The target is the phosphoserine phosphatase RsbU N-terminal domain-containing protein from Actinomycetes.

Target sequence: MTAHADLLRDYRSAFLRHLSRHEESSLTAGYQLGRGALAAGQSLLEVVRVHHEVLVEVLVDGPADEVPEVARAASDFLTEVLASYDMARRG

Starting binder: PPNLLEMTPEEQREYVREQLSPLSRIVSDERFEAFVEVVRAIIAAARDPDLEPEVDEAMERLREALAA

Structure prediction before any mutation:
Amino acid sequence: MTAHADLLRDYRSAFLRHLSRHEESSLTAGYQLGRGALAAGQSLLEVVRVHHEVLVEVLVDGPADEVPEVARAASDFLTEVLASYDMARRG
Amino acid sequence: PPNLLEMTPEEQREYVREQLSPLSRIVSDERFEAFVEVVRAIIAAARDPDLEPEVDEAMERLREALAA
Repeated sequence: MTAHADLLRDYRSAFLRHLSRHEESSLTAGYQLGRGALAAGQSLLEVVRVHHEVLVEVLVDGPADEVPEVARAASDFLTEVLASYDMARRG
Repeated sequence: PPNLLEMTPEEQREYVREQLSPLSRIVSDERFEAFVEVVRAIIAAARDPDLEPEVDEAMERLREALAA
């Protein structure tokens, strides 16, 4: 109901747009989402928890033969979201 | 035609590892493998709720890797 709920709503919306496959700007939205979450002081673990909740929502209702493509899109999106987090090997 | 949900956990990890490979330049090897396992466990658990404890375990390992 708090920062987690706001992140979940925003993550879900941006991820679902990314899945439409005609939104190259949707990866940019993932990057901006990560920047916003970092600025709001949300931890990387919280971002991954939100990713979990959204991915489950999508996979539960989707066809099994789409799972690999959803997983690929999810991995691309998560990588973009995490790009702003300063957890690179250097630091 | 391979269905990701019908793969063994190790095959699933290899698929996820390939998809997350750009992340390996951003995080340490230990953190990268923890991310891979979290994503793999989530995918497996999405169609089998009995596997949610594996997600919990993977998240705990990620927490440990991030704290190190």

All structures and binding effects here were predicted from computer models of the interface, and none was measured.

## Design 1: Y15M and M59F

After Y15M and M59F in the binder, the interface was predicted to be less stable than in the starting design, which remained the reference (the best design so far). Y15 had rested on target P68 and hydrogen-bonded to its backbone, while M59 had lain against target L45, V48 and R49. Methionine cannot replace a tyrosine's hydroxyl, but with no reliable pose for the variant, neither mutation could be singled out.

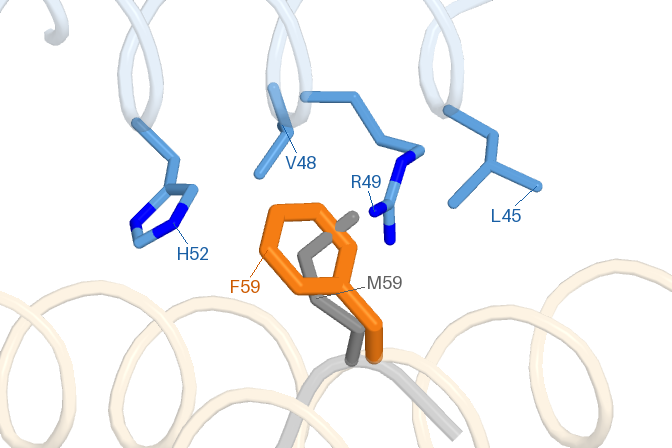
M59F beside target L45, V48, R49 and H52, with the old side chain in gray, the new one in orange and target residues in blue. In every panel, a dashed line is a polar contact in that particular model; the text counts only contacts that most of the models share.

## Design 2: Y15D, F35V and E52Y

Owing to Y15D, F35V and E52Y, the modelled complex weakened, and the reference stayed. Binder F35 had covered target L44, V48, L82 and M87, whereas E52 had only grazed the target. Shrinking both F35 and Y15 may have removed useful packing, though the placement of this variant was too uncertain to tell.

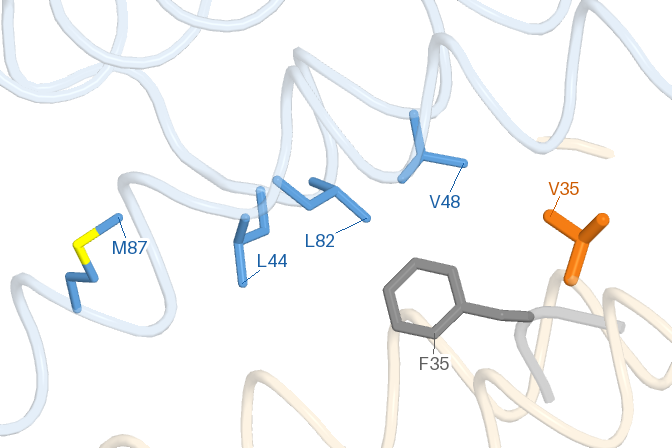
F35V with target L44, V48, L82 and M87.

## Design 3: L66F

Following L66F, the binder was expected to bind less tightly than the reference. L66, on the binder's third helix, had leaned on target L45. A rigid ring may fit there less well than leucine, but no dependable pose emerged to show why. The leucine was kept.

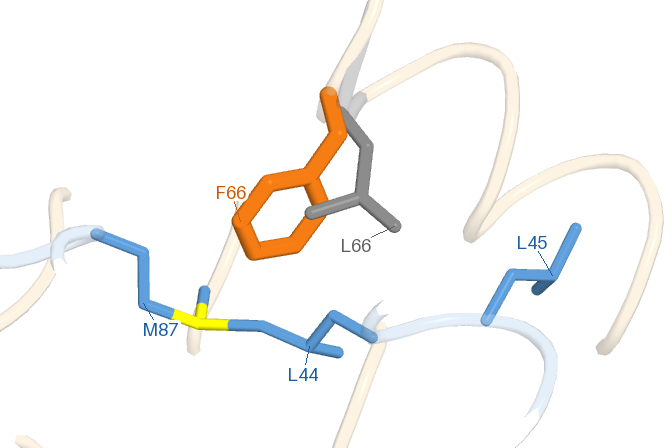
L66F laid onto the earlier design's pose, with target L44, L45 and M87.

## Design 4: Y15M and Q19W

With Y15M and Q19W in the first helix, the predicted interface became more stable, and this design became the reference. Binder Q19 had packed only against target R72, but W19 spread across A71, R72 and S75. M15 gave up the tyrosine's hold on target P68 and found no lasting replacement. Elsewhere, binder A46 reached target V56, and binder L5 left target V67. The broad tryptophan ring is the likelier source of the gain, although the mutations came together.

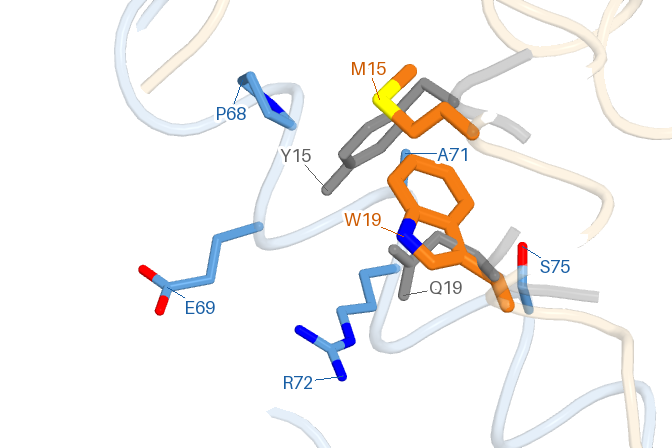
Q19W and Y15M with target P68, E69, A71, R72 and S75.

## Design 5: F35L, I42T and E52Q

F35L, I42T and E52Q together strengthened the computed complex, and all were carried forward. Binder T42 kept the isoleucine's packing against target H52 and L55 and added a hydrogen bond to H52, while Q52 lost the glutamate's bond to that histidine. Threonine plausibly suits this spot because it offers a methyl group for packing alongside a hydroxyl.

Binder L35 stayed on target L82 and traded L44 for V48. Binder V38 also met target V48 and binder M59 met target H52, while the new contact at A46 disappeared. The credit could not be divided among the mutations.

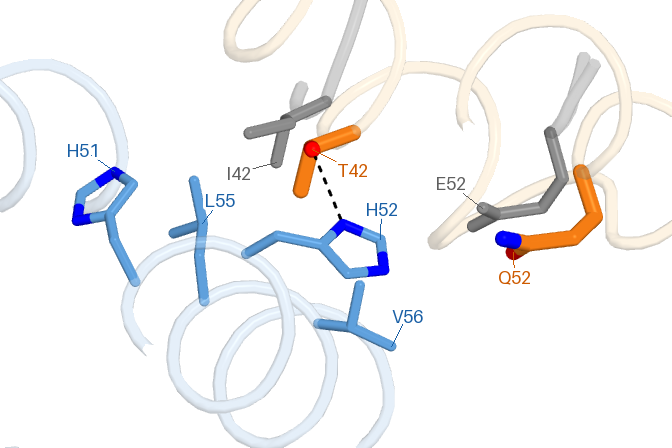
I42T and E52Q with target H51, H52, L55 and V56.

## Design 6: L4A

After L4A, the binder was predicted to hold the target less tightly, so the mutation was dropped. L4, in the binder's opening loop, had packed against target P68, whereas alanine only brushed V67 and P68. Even this peripheral patch appeared to reward a nonpolar side chain long enough to reach it.

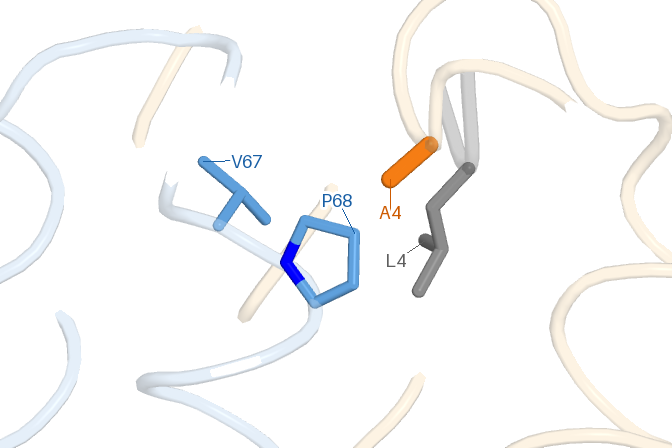
L4A with target V67 and P68.

## Design 7: W19F, I43F and A46M

The interface after W19F, I43F and A46M was predicted to be far less stable, and the reference was unchanged. On the binder's second helix, I43 and A46 had both sat against target L59, with I43 also touching A71. Enlarging both may have crowded that surface, while W19F shrank the ring next to it. Without a trustworthy pose, this remained a guess.

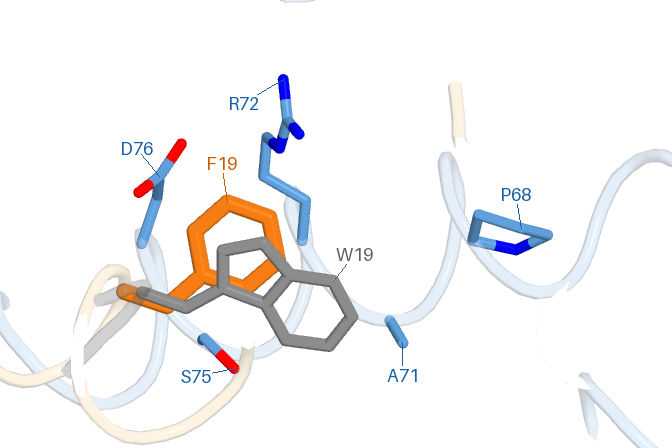
W19F laid onto the earlier design's pose, with target P68, A71, R72, S75 and D76.

## Design 8: M59F

Owing to M59F alone, the modelled complex strengthened greatly, making this the new reference. Binder M59 had touched target V48, R49 and H52. Phenylalanine kept these and extended to L45, and binder L5 returned to target V67. A flat ring seemed well suited to this stretch of helix, where aliphatic side chains, an arginine's stem and a histidine all offer packing surface.

The same mutation had been part of the setback in design 1. Y15M was present both times, so the changes at binder positions 19, 35, 42 and 52 apparently altered what the pair could achieve.

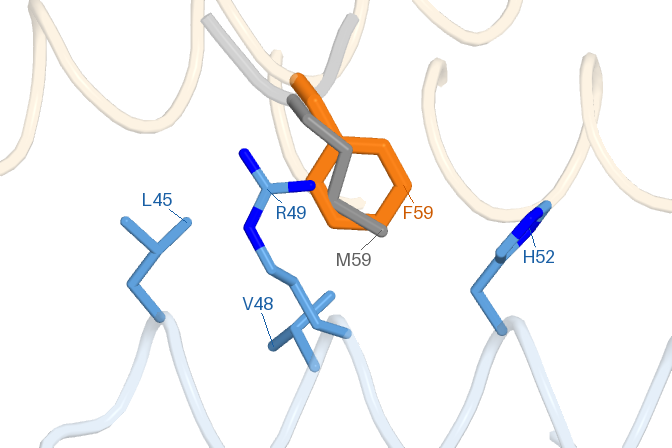
M59F with target L45, V48, R49 and H52.

## Design 9: R31E

Following R31E, the binder was expected to bind more tightly, and it took over as the reference. Binder R31 had made no stable contact, but glutamate formed a salt bridge with target R89. The backbone of binder I26 also gained a hydrogen bond to R89, and binder R63 no longer sat close to the like-charged target R49. Offering an acid to the target's arginine probably explained much of the gain.

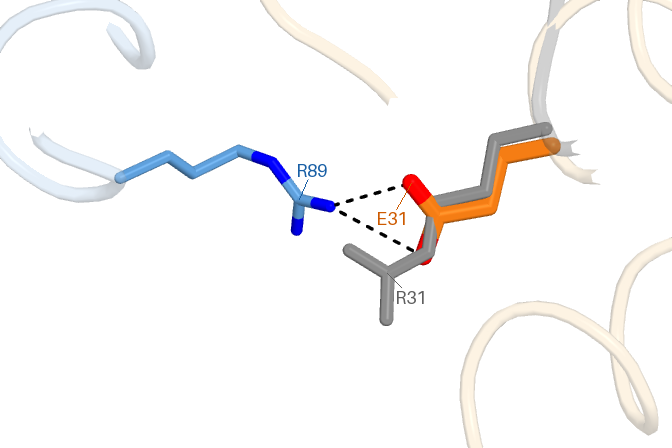
R31E with target R89.

## Design 10: W19M

With W19M, the interface was plausibly about as stable as before, and the reference kept its tryptophan. Methionine still covered target A71 and R72 but missed S75. Binder I43 also lost target A71, and binder R25 came near target R90, another positive charge. These changes cost little overall, suggesting that position 19 did not require an aromatic ring.

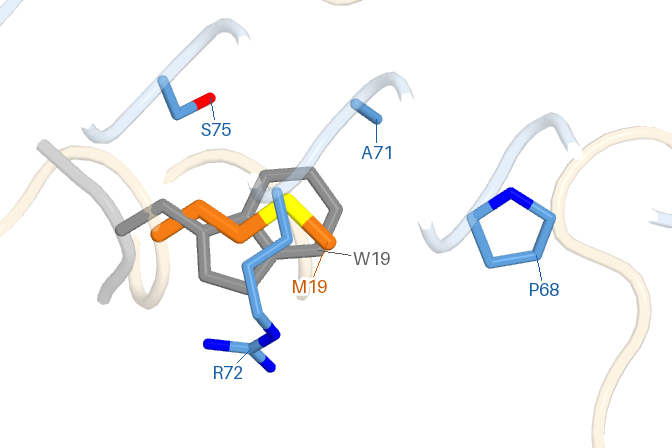
W19M with target P68, A71, R72 and S75.

## Design 11: P1H

P1H left the computed complex about as strong as the reference and was not adopted. Neither proline nor histidine at the binder's N-terminus made a persistent contact with the target, consistent with a position outside the interface.

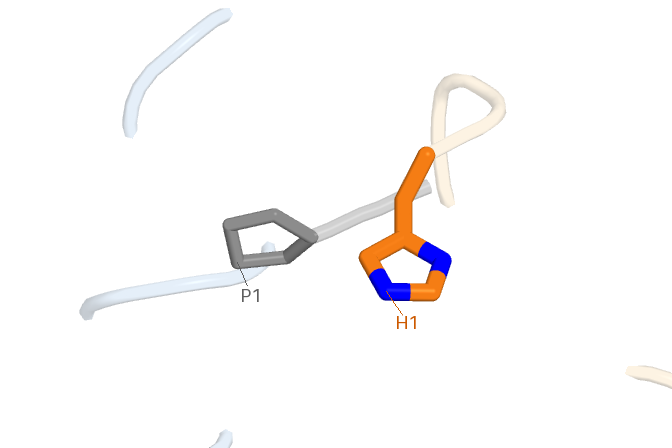
P1H, with the old binder laid onto the new pose and no target residue close enough to draw.

## Design 12: L20K and L62M

After L20K and L62M, predicted binding was far weaker, and both were discarded. Binder K20 still packed against target S75 and even hydrogen-bonded to it, while M62 kept the leucine's contacts with target L45 and V48. However, binder L5, W19 and P22 lost their packing on target V67, S75 and T79, respectively. A charged lysine may have unsettled the first helix's fit, though a contribution from M62 could not be excluded.

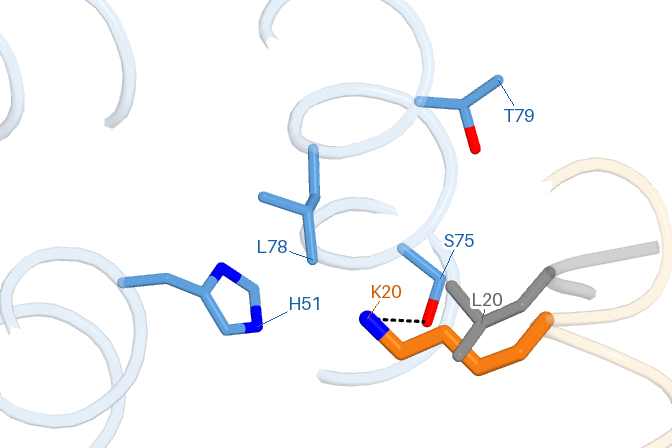
L20K with target H51, S75, L78 and T79.

## Design 13: I43Y

The modelled interface after I43Y was far less stable, so isoleucine stayed. Tyrosine retained the contacts with target L59 and A71, added L55 and hydrogen-bonded to the backbone of A71. These contacts did not explain the loss. One possibility is that a bulky ring with a polar tip strained a snug, nonpolar site.

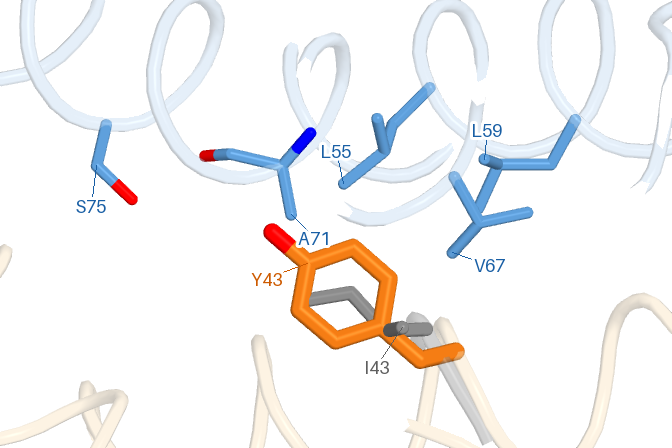
I43Y with target L55, L59, V67, A71 and S75.

## Design 14: E31L

Owing to E31L, the predicted complex weakened, and the glutamate was retained. Leucine lost the salt bridge to target R89 and, like the original arginine, made no regular contact. Binder L35 and V38 picked up packing on target L82 and V48, while binder L5 lost target V67. With both a basic and a nonpolar residue faring worse than glutamate, negative charge appeared to be what mattered.

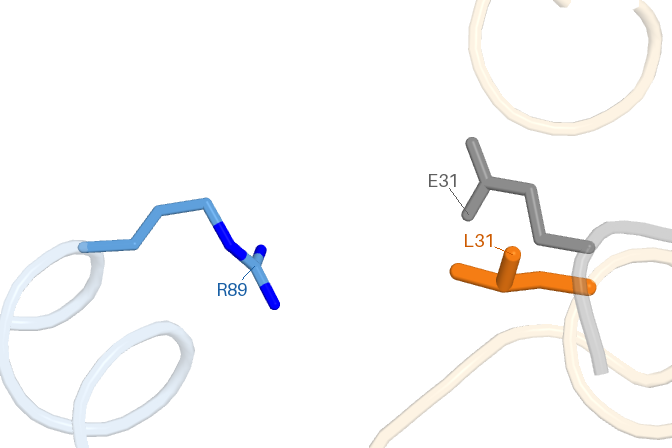
E31L with target R89.

## Design 15: T42Y, R47M and V55Y

Following T42Y, R47M and V55Y, the binder was expected to bind far less tightly, and the reference stood. Binder T42 and V55 had both nestled against target H52, where two tyrosines may have been too large. Binder R47 had packed on target A64 and V67 and hydrogen-bonded to the backbone of L59 and G62, bonds that methionine's side chain cannot donate. The variant could not be placed reliably, leaving the cause unresolved.

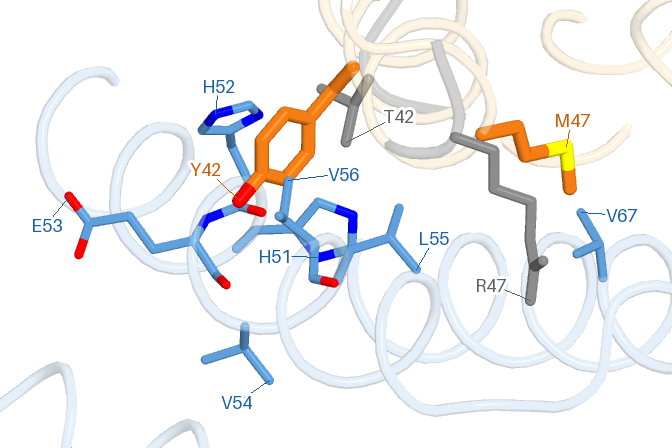
T42Y and R47M laid onto the earlier design's pose, with target H51, H52, E53, V54, L55, V56 and V67.

## Design 16: W19S

With W19S, the computed interface was less stable, and the mutation was set aside. Serine merely skimmed target R72, S75, D76 and T79, losing the tryptophan's packing on A71, R72 and S75. Since methionine had been tolerated, the position seemed to need reach and nonpolar surface.

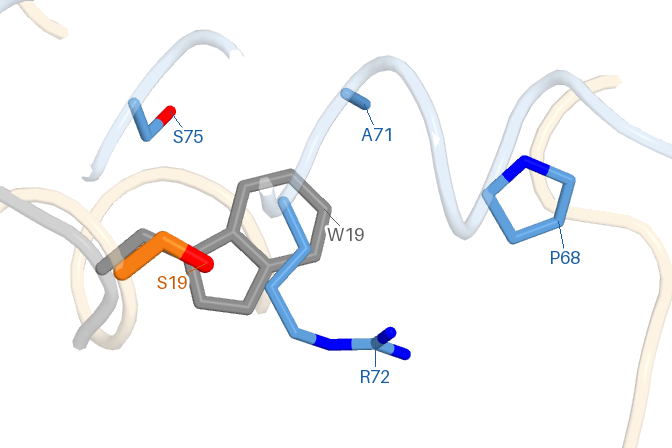
W19S with target P68, A71, R72 and S75.

## Design 17: R25K and L62P

R25K and L62P greatly weakened the modelled complex and were not kept. Binder position 25 only grazed target D86 with either side chain. Binder L62 had packed on target L45 and V48, but proline hardly reached L45. Binder L5 also lost target V67, and binder I26 lost its backbone bond to target R89. Proline, which tends to disrupt helices, was the likelier culprit, though it was not tested alone.

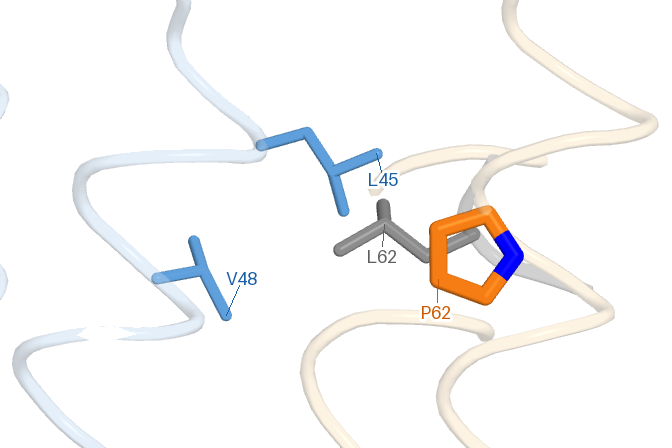
L62P with target L45 and V48.

## What this target wants

The best overall was design 9, predicted to bind far better than the start. It carried Y15M, Q19W, R31E, F35L, I42T, E52Q and M59F.

Final binder: PPNLLEMTPEEQREMVREWLSPLSRIVSDEEFEALVEVVRATIAAARDPDLQPEVDEAFERLREALAA

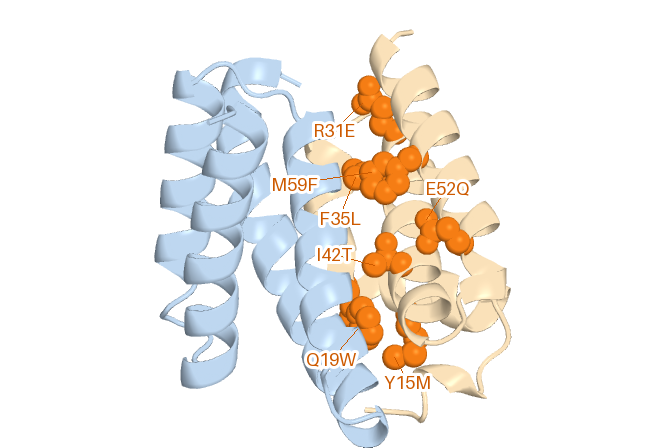
The final complex, with the target in pale blue, the binder in pale orange and side chains that differ from the start as orange spheres.

The predictions favor nonpolar coverage of the target helix bearing L45, V48, R49 and H52, with phenylalanine at binder position 59 supported by leucines at 35, 62 and 66. Across target A71, R72 and S75, they favor tryptophan or methionine at binder position 19, beside L20. Compact binder residues I43 and A46 sit against target L59, and binder L4 covers target P68.

The polar partners in the best model are an acid at binder position 31 for target R89, threonine at 42 for target H52, and arginine at 47 for the target backbone at L59 and G62. Only the acid was tested on its own.

The predictions argue against very small residues at binder positions 4 and 19, tyrosine at 43, phenylalanine at 66 and loss of the negative charge at 31. Less certainly, they disfavor lysine at 20, proline in the third helix and tyrosines crowded around target H52. An added hydrogen bond was no guarantee of better predicted binding when the side chain making it was otherwise a doubtful fit.